User: The target is a bacterial protein containing a histidine kinase dimerisation and phosphoacceptor domain. What site does this minibinder cover?

Target sequence: MDINIVRHCLHELNNYITGILGYSQLLAKKEMPEDIKTMVEKINLAANKAADAAKKILAEIHNNNERG

Starting binder: SKKMILDQFEAFESFATAFIDFVDFAKKNGKGDDTSELIKNLEKMFRVLSKIAKETGLDEAADEISAAYNFFKKIIKS

Modelled complex:
Amino acid sequence: MDINIVRHCLHELNNYITGILGYSQLLAKKEMPEDIKTMVEKINLAANKAADAAKKILAEIHNNNERG
Amino acid sequence: SKKMILDQFEAFESFATAFIDFVDFAKKNGKGDDTSELIKNLEKMFRVLSKIAKETGLDEAADEISAAYNFFKKIIKS
């Protein structure tokens, strides 16, 4: 496993997730049914979980690679 | 561990599912043209997830990412 490749990929992953959340919030400001607000809130919650998951993966690969 | 890393991929699948639902809703409400940047970012996300899975030796996660991406393509196509 190349830890530098995985670390870079995890940073890119977080950037794409942040971009998706941002674009979703912009789209939700357009004239849309009220339900769109709930869907953006679900995306935001899922984005937070995904960011946490990325941090856990990064910590795990760093820990496994330090001595190995 | 690989199992610990594998468990984290569930969060990315949940995110993709929530986003796919949002894109579908936006298309059904006449905002399909405004979803192009969202779709591009999601496709890049799937590519990077697949690369992470391959580099960490997680074949099961790679299969799940492929299945999610194929499902996403069906939503976009419709």
């Amino acid at each position: 496993m190349d830890i530098n490749i995985v670390r870079h990929c995890l940073h890119e992953l977080n950037n794409y997730i942040t971009g998706i959340l941002g674009y979703s919030q912009l789209l939700a400001k357009k004239e849309m049914p009220e339900d769109i607000k709930t869907m953006v809130e679900k995306i935001n919650l899922a984005a937070n979980k995904a960011a946490d998951a990325a941090k856990k993966i990064l910590a795990e690969i760093h820990n496994n690679n330090e001595r190995g | 561990s690989k199992k610990m890393i594998l468990d984290q991929f569930e969060a990315f699948e949940s995110f993709a599912t929530a986003f796919i639902d949002f894109v579908d809703f936006a298309k059904k409400n006449g905002k399909g043209d405004d979803t192009s940047e969202l779709i591009k970012n999601l496709e890049k996300m799937f590519r990077v997830l697949s690369k992470i899975a391959k580099e960490t030796g997680l074949d099961e996660a790679a299969d799940e990412i492929s299945a999610a991406y194929n499902f996403f393509k069906k939503i976009i196509k419709s």

Expert: Two binder helices lie along a largely hydrophobic, helical face that includes target Leu13, Ile20, Ile43 and Ile57, with tyrosines and charged residues alongside. All structures and binding changes here are computed, and none has been checked by measurement.

User: Does the first step, binder edits p.Asn29Tyr/p.Glu37Gln, compromise binding?

Expert: No, it's a predicted improvement, and this design becomes the template for further edits. Binder Asn29 touches target Met32 and Pro33, whereas Tyr29 has no lasting partner. Gln37 sheds a negative charge and stays against target Tyr23. Elsewhere, binder Asp21 gains target Met39, and binder Asp34 gains target Tyr23 and Leu26, though other contacts lapse. Neither edit can be credited alone.

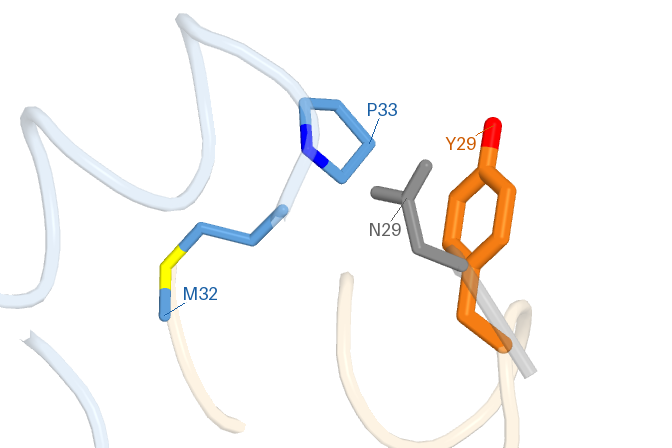
Binder p.Asn29Tyr near target Met32 and Pro33, with the old side chain gray, the new one orange and target residues blue. In every panel, a dashed line is a polar contact in that particular model; the description keeps to bonds found in a majority of the models.

User: Will p.Phe22Leu/p.Leu38Phe let the binder engage the target more strongly?

Expert: No, far less strongly in the prediction. In the template, binder Phe22 and Leu38 both touch target Leu27 and Ile43. The edited binder cannot be placed reliably, so its contacts are unknown. Moving the aromatic ring between helices may spoil the fit at this shared patch.

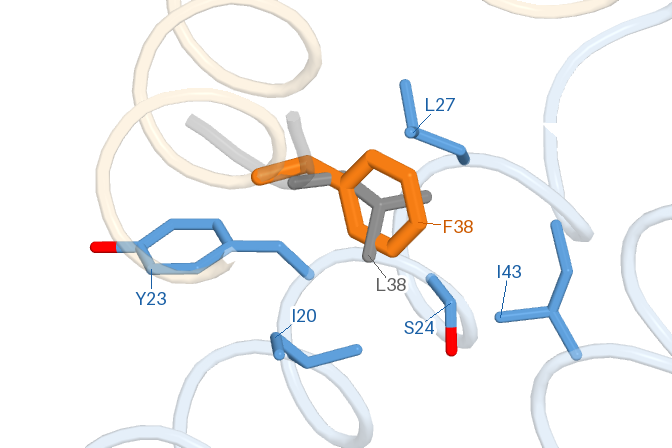
Binder p.Leu38Phe with target Ile20, Tyr23, Ser24, Leu27 and Ile43.

User: Could p.Ser14Tyr/p.Phe15Asn weaken the interaction?

Expert: Yes, it is predicted to. Binder Ser14 only grazes target Ala46, and Tyr14 finds no stable contact. Binder Phe15 covers target Ile20, Ala46, Ala47 and Ala50, while Asn15 keeps only Ala46. A polar amide probably suits this nonpolar patch poorly, though the tyrosine may contribute.

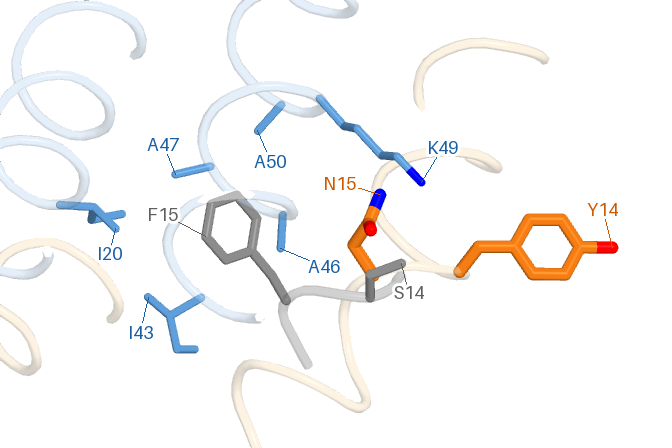
Binder p.Ser14Tyr/p.Phe15Asn with target Ile20, Ala46, Ala47 and Ala50.

User: Does p.Gln8Asp/p.Leu49Trp compromise binding relative to the template?

Expert: Yes, predicted binding falls sharply. Binder Gln8 reaches target Ala53, Lys56 and Ile57, but the shorter Asp8 reaches only Ile57. Binder Trp49 touches target Leu13 as leucine did, while binder Phe12 loses that residue and binder Ser1 loses its hydrogen bond to target Glu60. Lost reach, added bulk or both could be responsible.

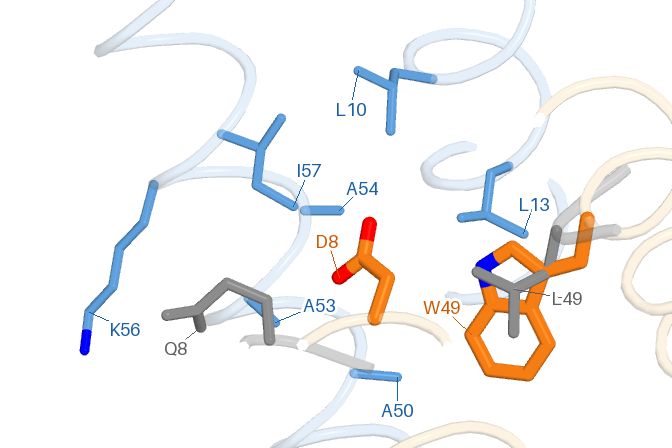
Binder p.Gln8Asp/p.Leu49Trp with target Leu13, Ala53, Lys56 and Ile57.

User: Will p.Ile5Met/p.Leu38Ala make the binder engage more strongly?

Expert: No, about as strongly by prediction, so the template stays. Binder Met5 keeps target Glu60 but loses Ile57, and binder Ala38 retains only target Tyr23 from leucine's broad patch. Binder Phe12 gains target Ile17, Ala54 and Ile57, which may compensate.

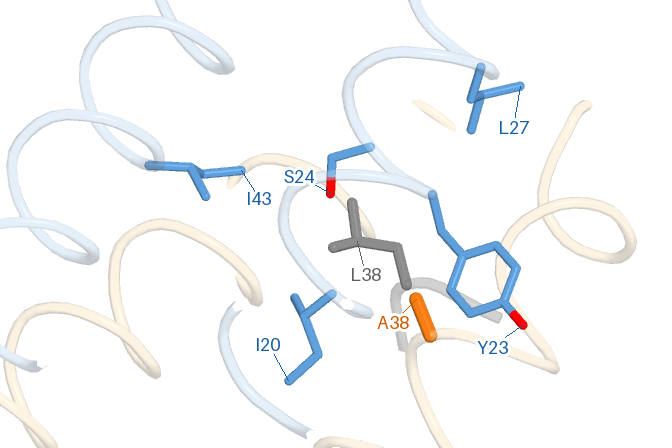
Binder p.Leu38Ala with target Ile20, Tyr23, Ser24, Leu27 and Ile43.

User: Could p.Ala11Trp/p.Leu38Val weaken the interaction?

Expert: Yes, weaker binding is expected. Binder Trp11 meets target Lys49 just as alanine did, so its bulk adds no partner. Binder Val38 keeps target Tyr23 and Ser24 but loses Ile20, Leu27 and Ile43. Since the previous step tolerates an even smaller residue at 38, tryptophan may be the problem, but it isn't isolated.

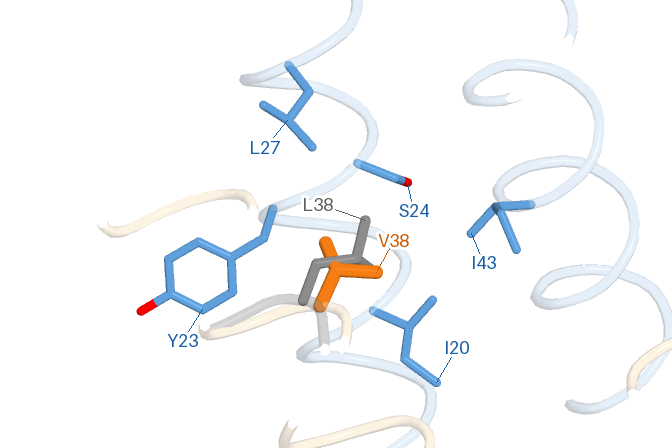
Binder p.Leu38Val with target Ile20, Tyr23, Ser24, Leu27 and Ile43.

User: Does p.Asp34Glu compromise binding?

Expert: No, it matches the template in the prediction and isn't kept. Either acid forms a salt bridge with target Lys30 and lies against target Tyr23, Leu26 and Leu27. The site apparently accommodates the extra methylene.

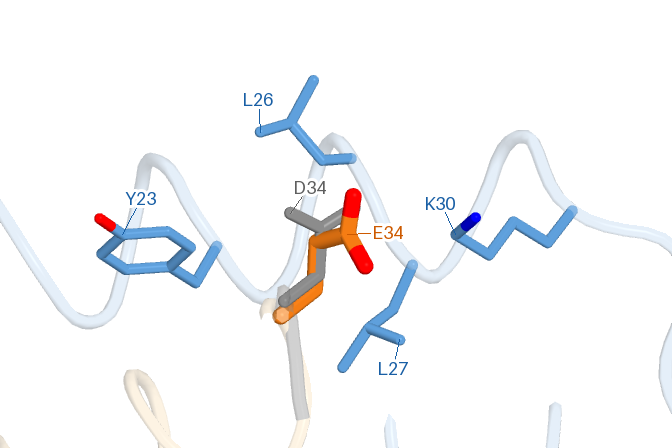
Binder p.Asp34Glu with target Tyr23, Leu26, Leu27 and Lys30.

User: Will p.Ala18Leu/p.Asn41Tyr let the binder hold on more strongly?

Expert: No, less strongly, as modelled. Binder Leu18 rests on target Lys42, which alanine only brushes. Binder Tyr41 adds target Tyr16 and Tyr23 to asparagine's contact with Gly19. However, binder Leu38 loses target Ile43, and binder Val48 loses target Glu12. The larger side chains may disturb neighbouring packing.

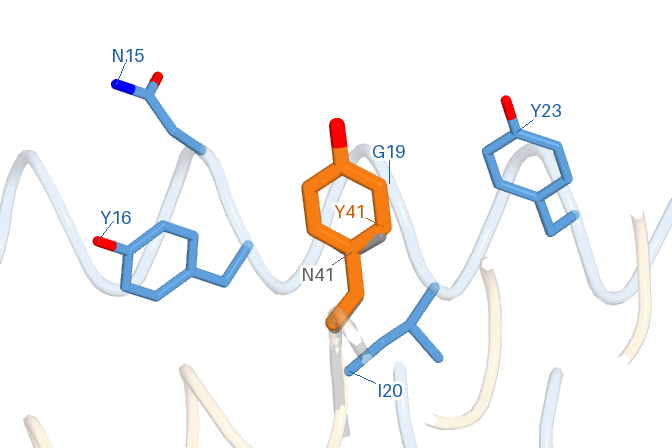
Binder p.Asn41Tyr with target Tyr16, Gly19 and Tyr23.

User: Could p.Lys44Ile weaken the interaction?

Expert: Yes, and the predicted loss is large. Both side chains touch target Tyr16, so the contacts don't explain it. Lysine's charge or flexibility may matter here.

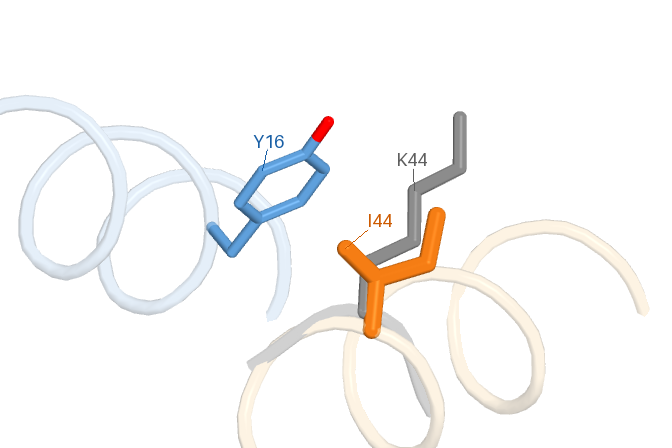
Binder p.Lys44Ile with target Tyr16.

User: Does p.Ala11Asp compromise binding?

Expert: Yes, computed binding is weaker. Like alanine, binder Asp11 touches target Lys49, but no salt bridge appears despite the opposite charges. Both replacements at 11 occur in poorer designs, suggesting that small, helix-favoring alanine suits this spot.

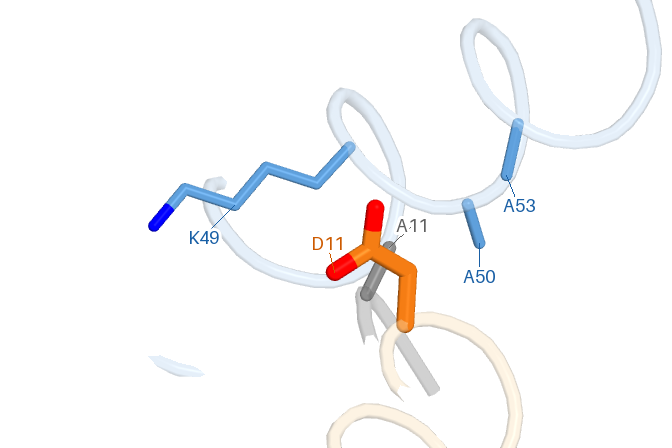
Binder p.Ala11Asp with target Lys49, Ala50 and Ala53.

User: Will p.Asp34Glu/p.Leu38Ile let the binder engage more strongly?

Expert: No, predicted strength is about the same, and the template stands. Binder Glu34 preserves the salt bridge to target Lys30, while binder Ile38 keeps only target Tyr23 and Ser24. Binder Asn41 shifts from target Gly19 to Tyr16 and Ile20, perhaps offsetting the lost packing.

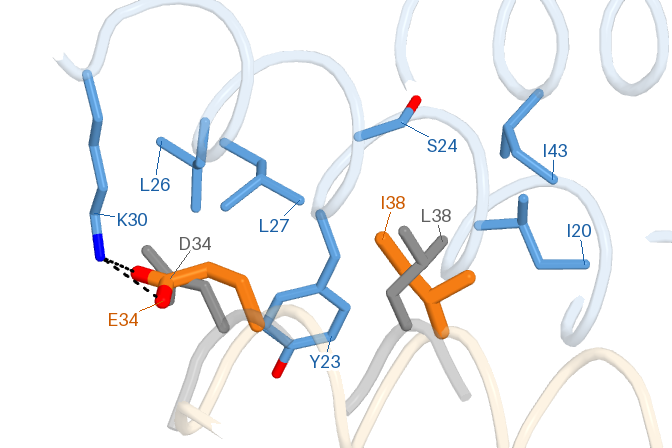
Binder p.Asp34Glu/p.Leu38Ile with target Tyr23, Ser24, Leu27 and Lys30.

User: Could p.Met45Ile/p.Val48Thr weaken the interaction?

Expert: Yes, it is expected to weaken it greatly. Binder Ile45 keeps methionine's partners, target Leu13, Ile17 and Ile20, and adds Tyr16. Binder Val48 spans target Cys9, Glu12, Leu13 and Tyr16, but Thr48 touches only Cys9. A hydroxyl in this mostly nonpolar patch is a plausible cost, although branching at 45 could also matter.

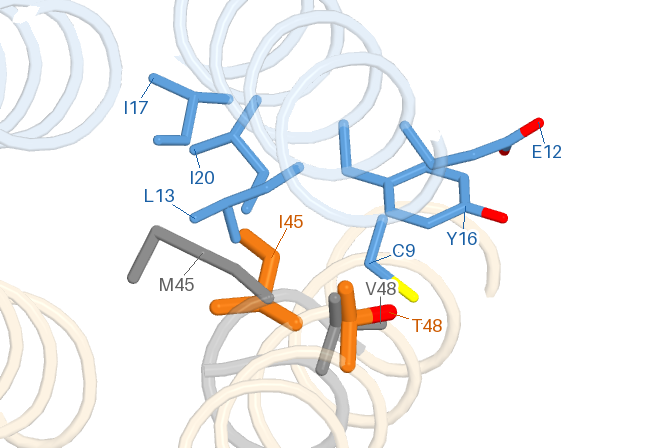
Binder p.Met45Ile/p.Val48Thr with target Cys9, Glu12, Leu13, Tyr16, Ile17 and Ile20.

User: Does p.Ser1Thr compromise binding?

Expert: Yes, according to the prediction. Ser1, in the binder's terminal loop, makes a backbone hydrogen bond to target Glu60. Thr1 hydrogen bonds to both target Glu60 and Asn64, so the contacts leave the decline unexplained.

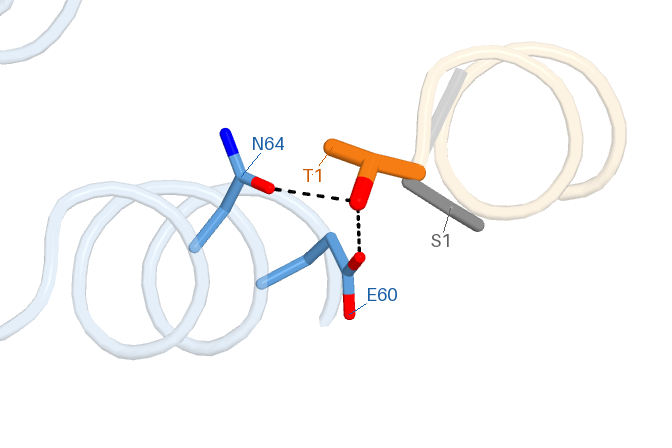
Binder p.Ser1Thr with target Glu60 and Asn64.

User: Will p.Ile5Leu make the binder engage more strongly?

Expert: No, about as strongly as modelled, so it isn't adopted. On the binder's first helix, either isomer lies against target Ile57 and Glu60, which seem indifferent to where the side chain branches.

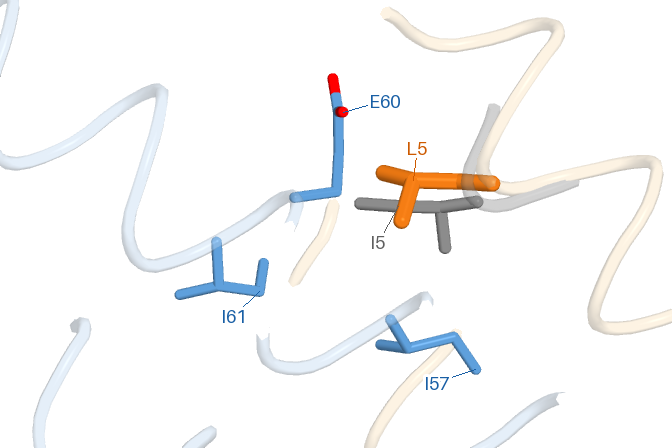
Binder p.Ile5Leu with target Ile57, Glu60 and Ile61.

User: Could p.Phe15Leu weaken the interaction?

Expert: Unlikely; it is predicted to strengthen it, and this becomes the template. Binder Leu15 keeps target Ala46, gives up Ile20, Ala47 and Ala50, and gains Ile43. Binder Met45 also picks up target Tyr16. Leucine may fit between the helices better than the ring does, while keeping the nonpolar character that asparagine lacks.

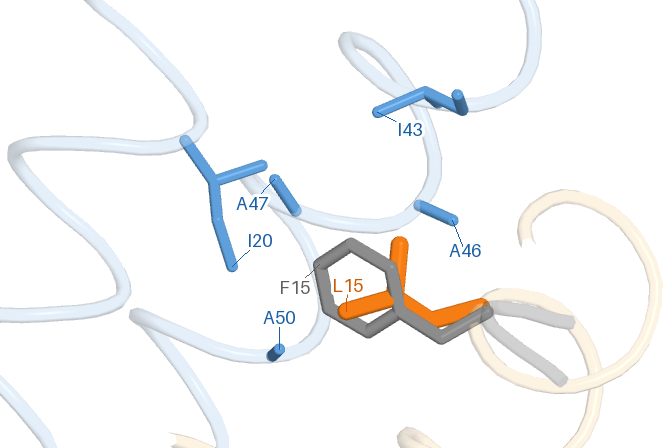
Binder p.Phe15Leu with target Ile20, Ile43, Ala46, Ala47 and Ala50.

User: Does p.Asp34Glu/p.Leu38Ile compromise binding relative to this new template?

Expert: No, predicted binding matches it, and the pair is again left out. The salt bridge to target Lys30 persists. Binder Ile38 holds target Ile20, Tyr23 and Ser24 but loses Leu27 and Ile43. Binder Phe22 regains target Leu27, possibly making up the difference.

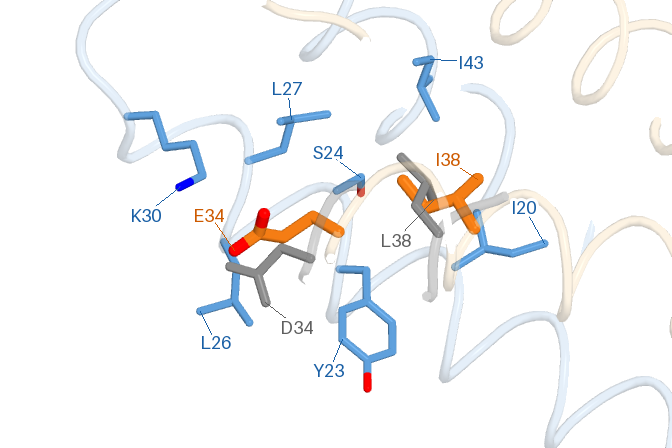
Binder p.Asp34Glu/p.Leu38Ile with target Ile20, Tyr23, Leu27, Lys30 and Ile43.

User: Which design is best overall?

Expert: The one carrying p.Phe15Leu/p.Asn29Tyr/p.Glu37Gln. Its predicted binding is far better than the starting design's, and its interface is modelled with confidence.

Final binder: SKKMILDQFEAFESLATAFIDFVDFAKKYGKGDDTSQLIKNLEKMFRVLSKIAKETGLDEAADEISAAYNFFKKIIKS

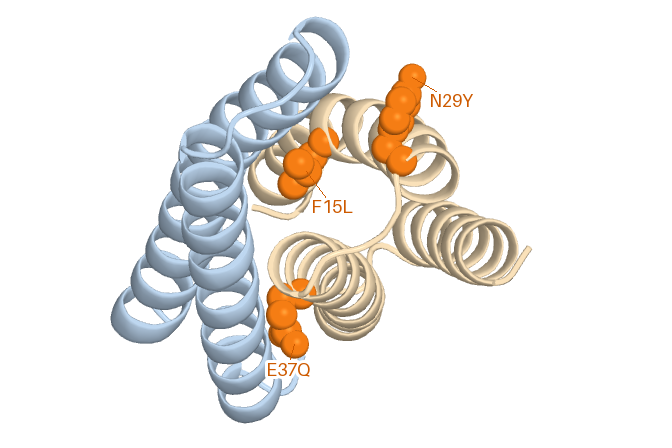
The final complex, with the target pale blue, the binder pale orange and the side chains of p.Phe15Leu/p.Asn29Tyr/p.Glu37Gln as orange spheres.

User: What does this target want from a binder?

Expert: The predictions favor a well-fitted hydrophobic face across both binder helices. On the first, Phe12, Leu15, Phe22 and Phe25 cover a strip including target Ala50, Ile43 and Met39, with leucine preferred to phenylalanine at 15. On the second, Leu38, Leu42, Met45, Val48, Leu49 and Ile52 follow the target from Leu27 to Cys9.

Around that core, they favor binder Lys44 beside target Tyr16, alanine at binder position 11, serine at 1, and Tyr29 with Gln37 as a pair. Binder position 34 accepts either acid opposite target Lys30, position 5 accepts isoleucine or leucine, and position 38 tolerates isoleucine or alanine in some combinations.

They disfavor binder Ile44, Asp11 and Thr1. Paired edits also suggest, less certainly, avoiding polar residues at binder positions 15 and 48, a shorter acidic residue in place of Gln8, extra bulk at 11, 18, 41 or 49, and moving the aromatic ring from 22 to 38. Overall, they favor side chains that fit their patch over ones that simply touch more of the target.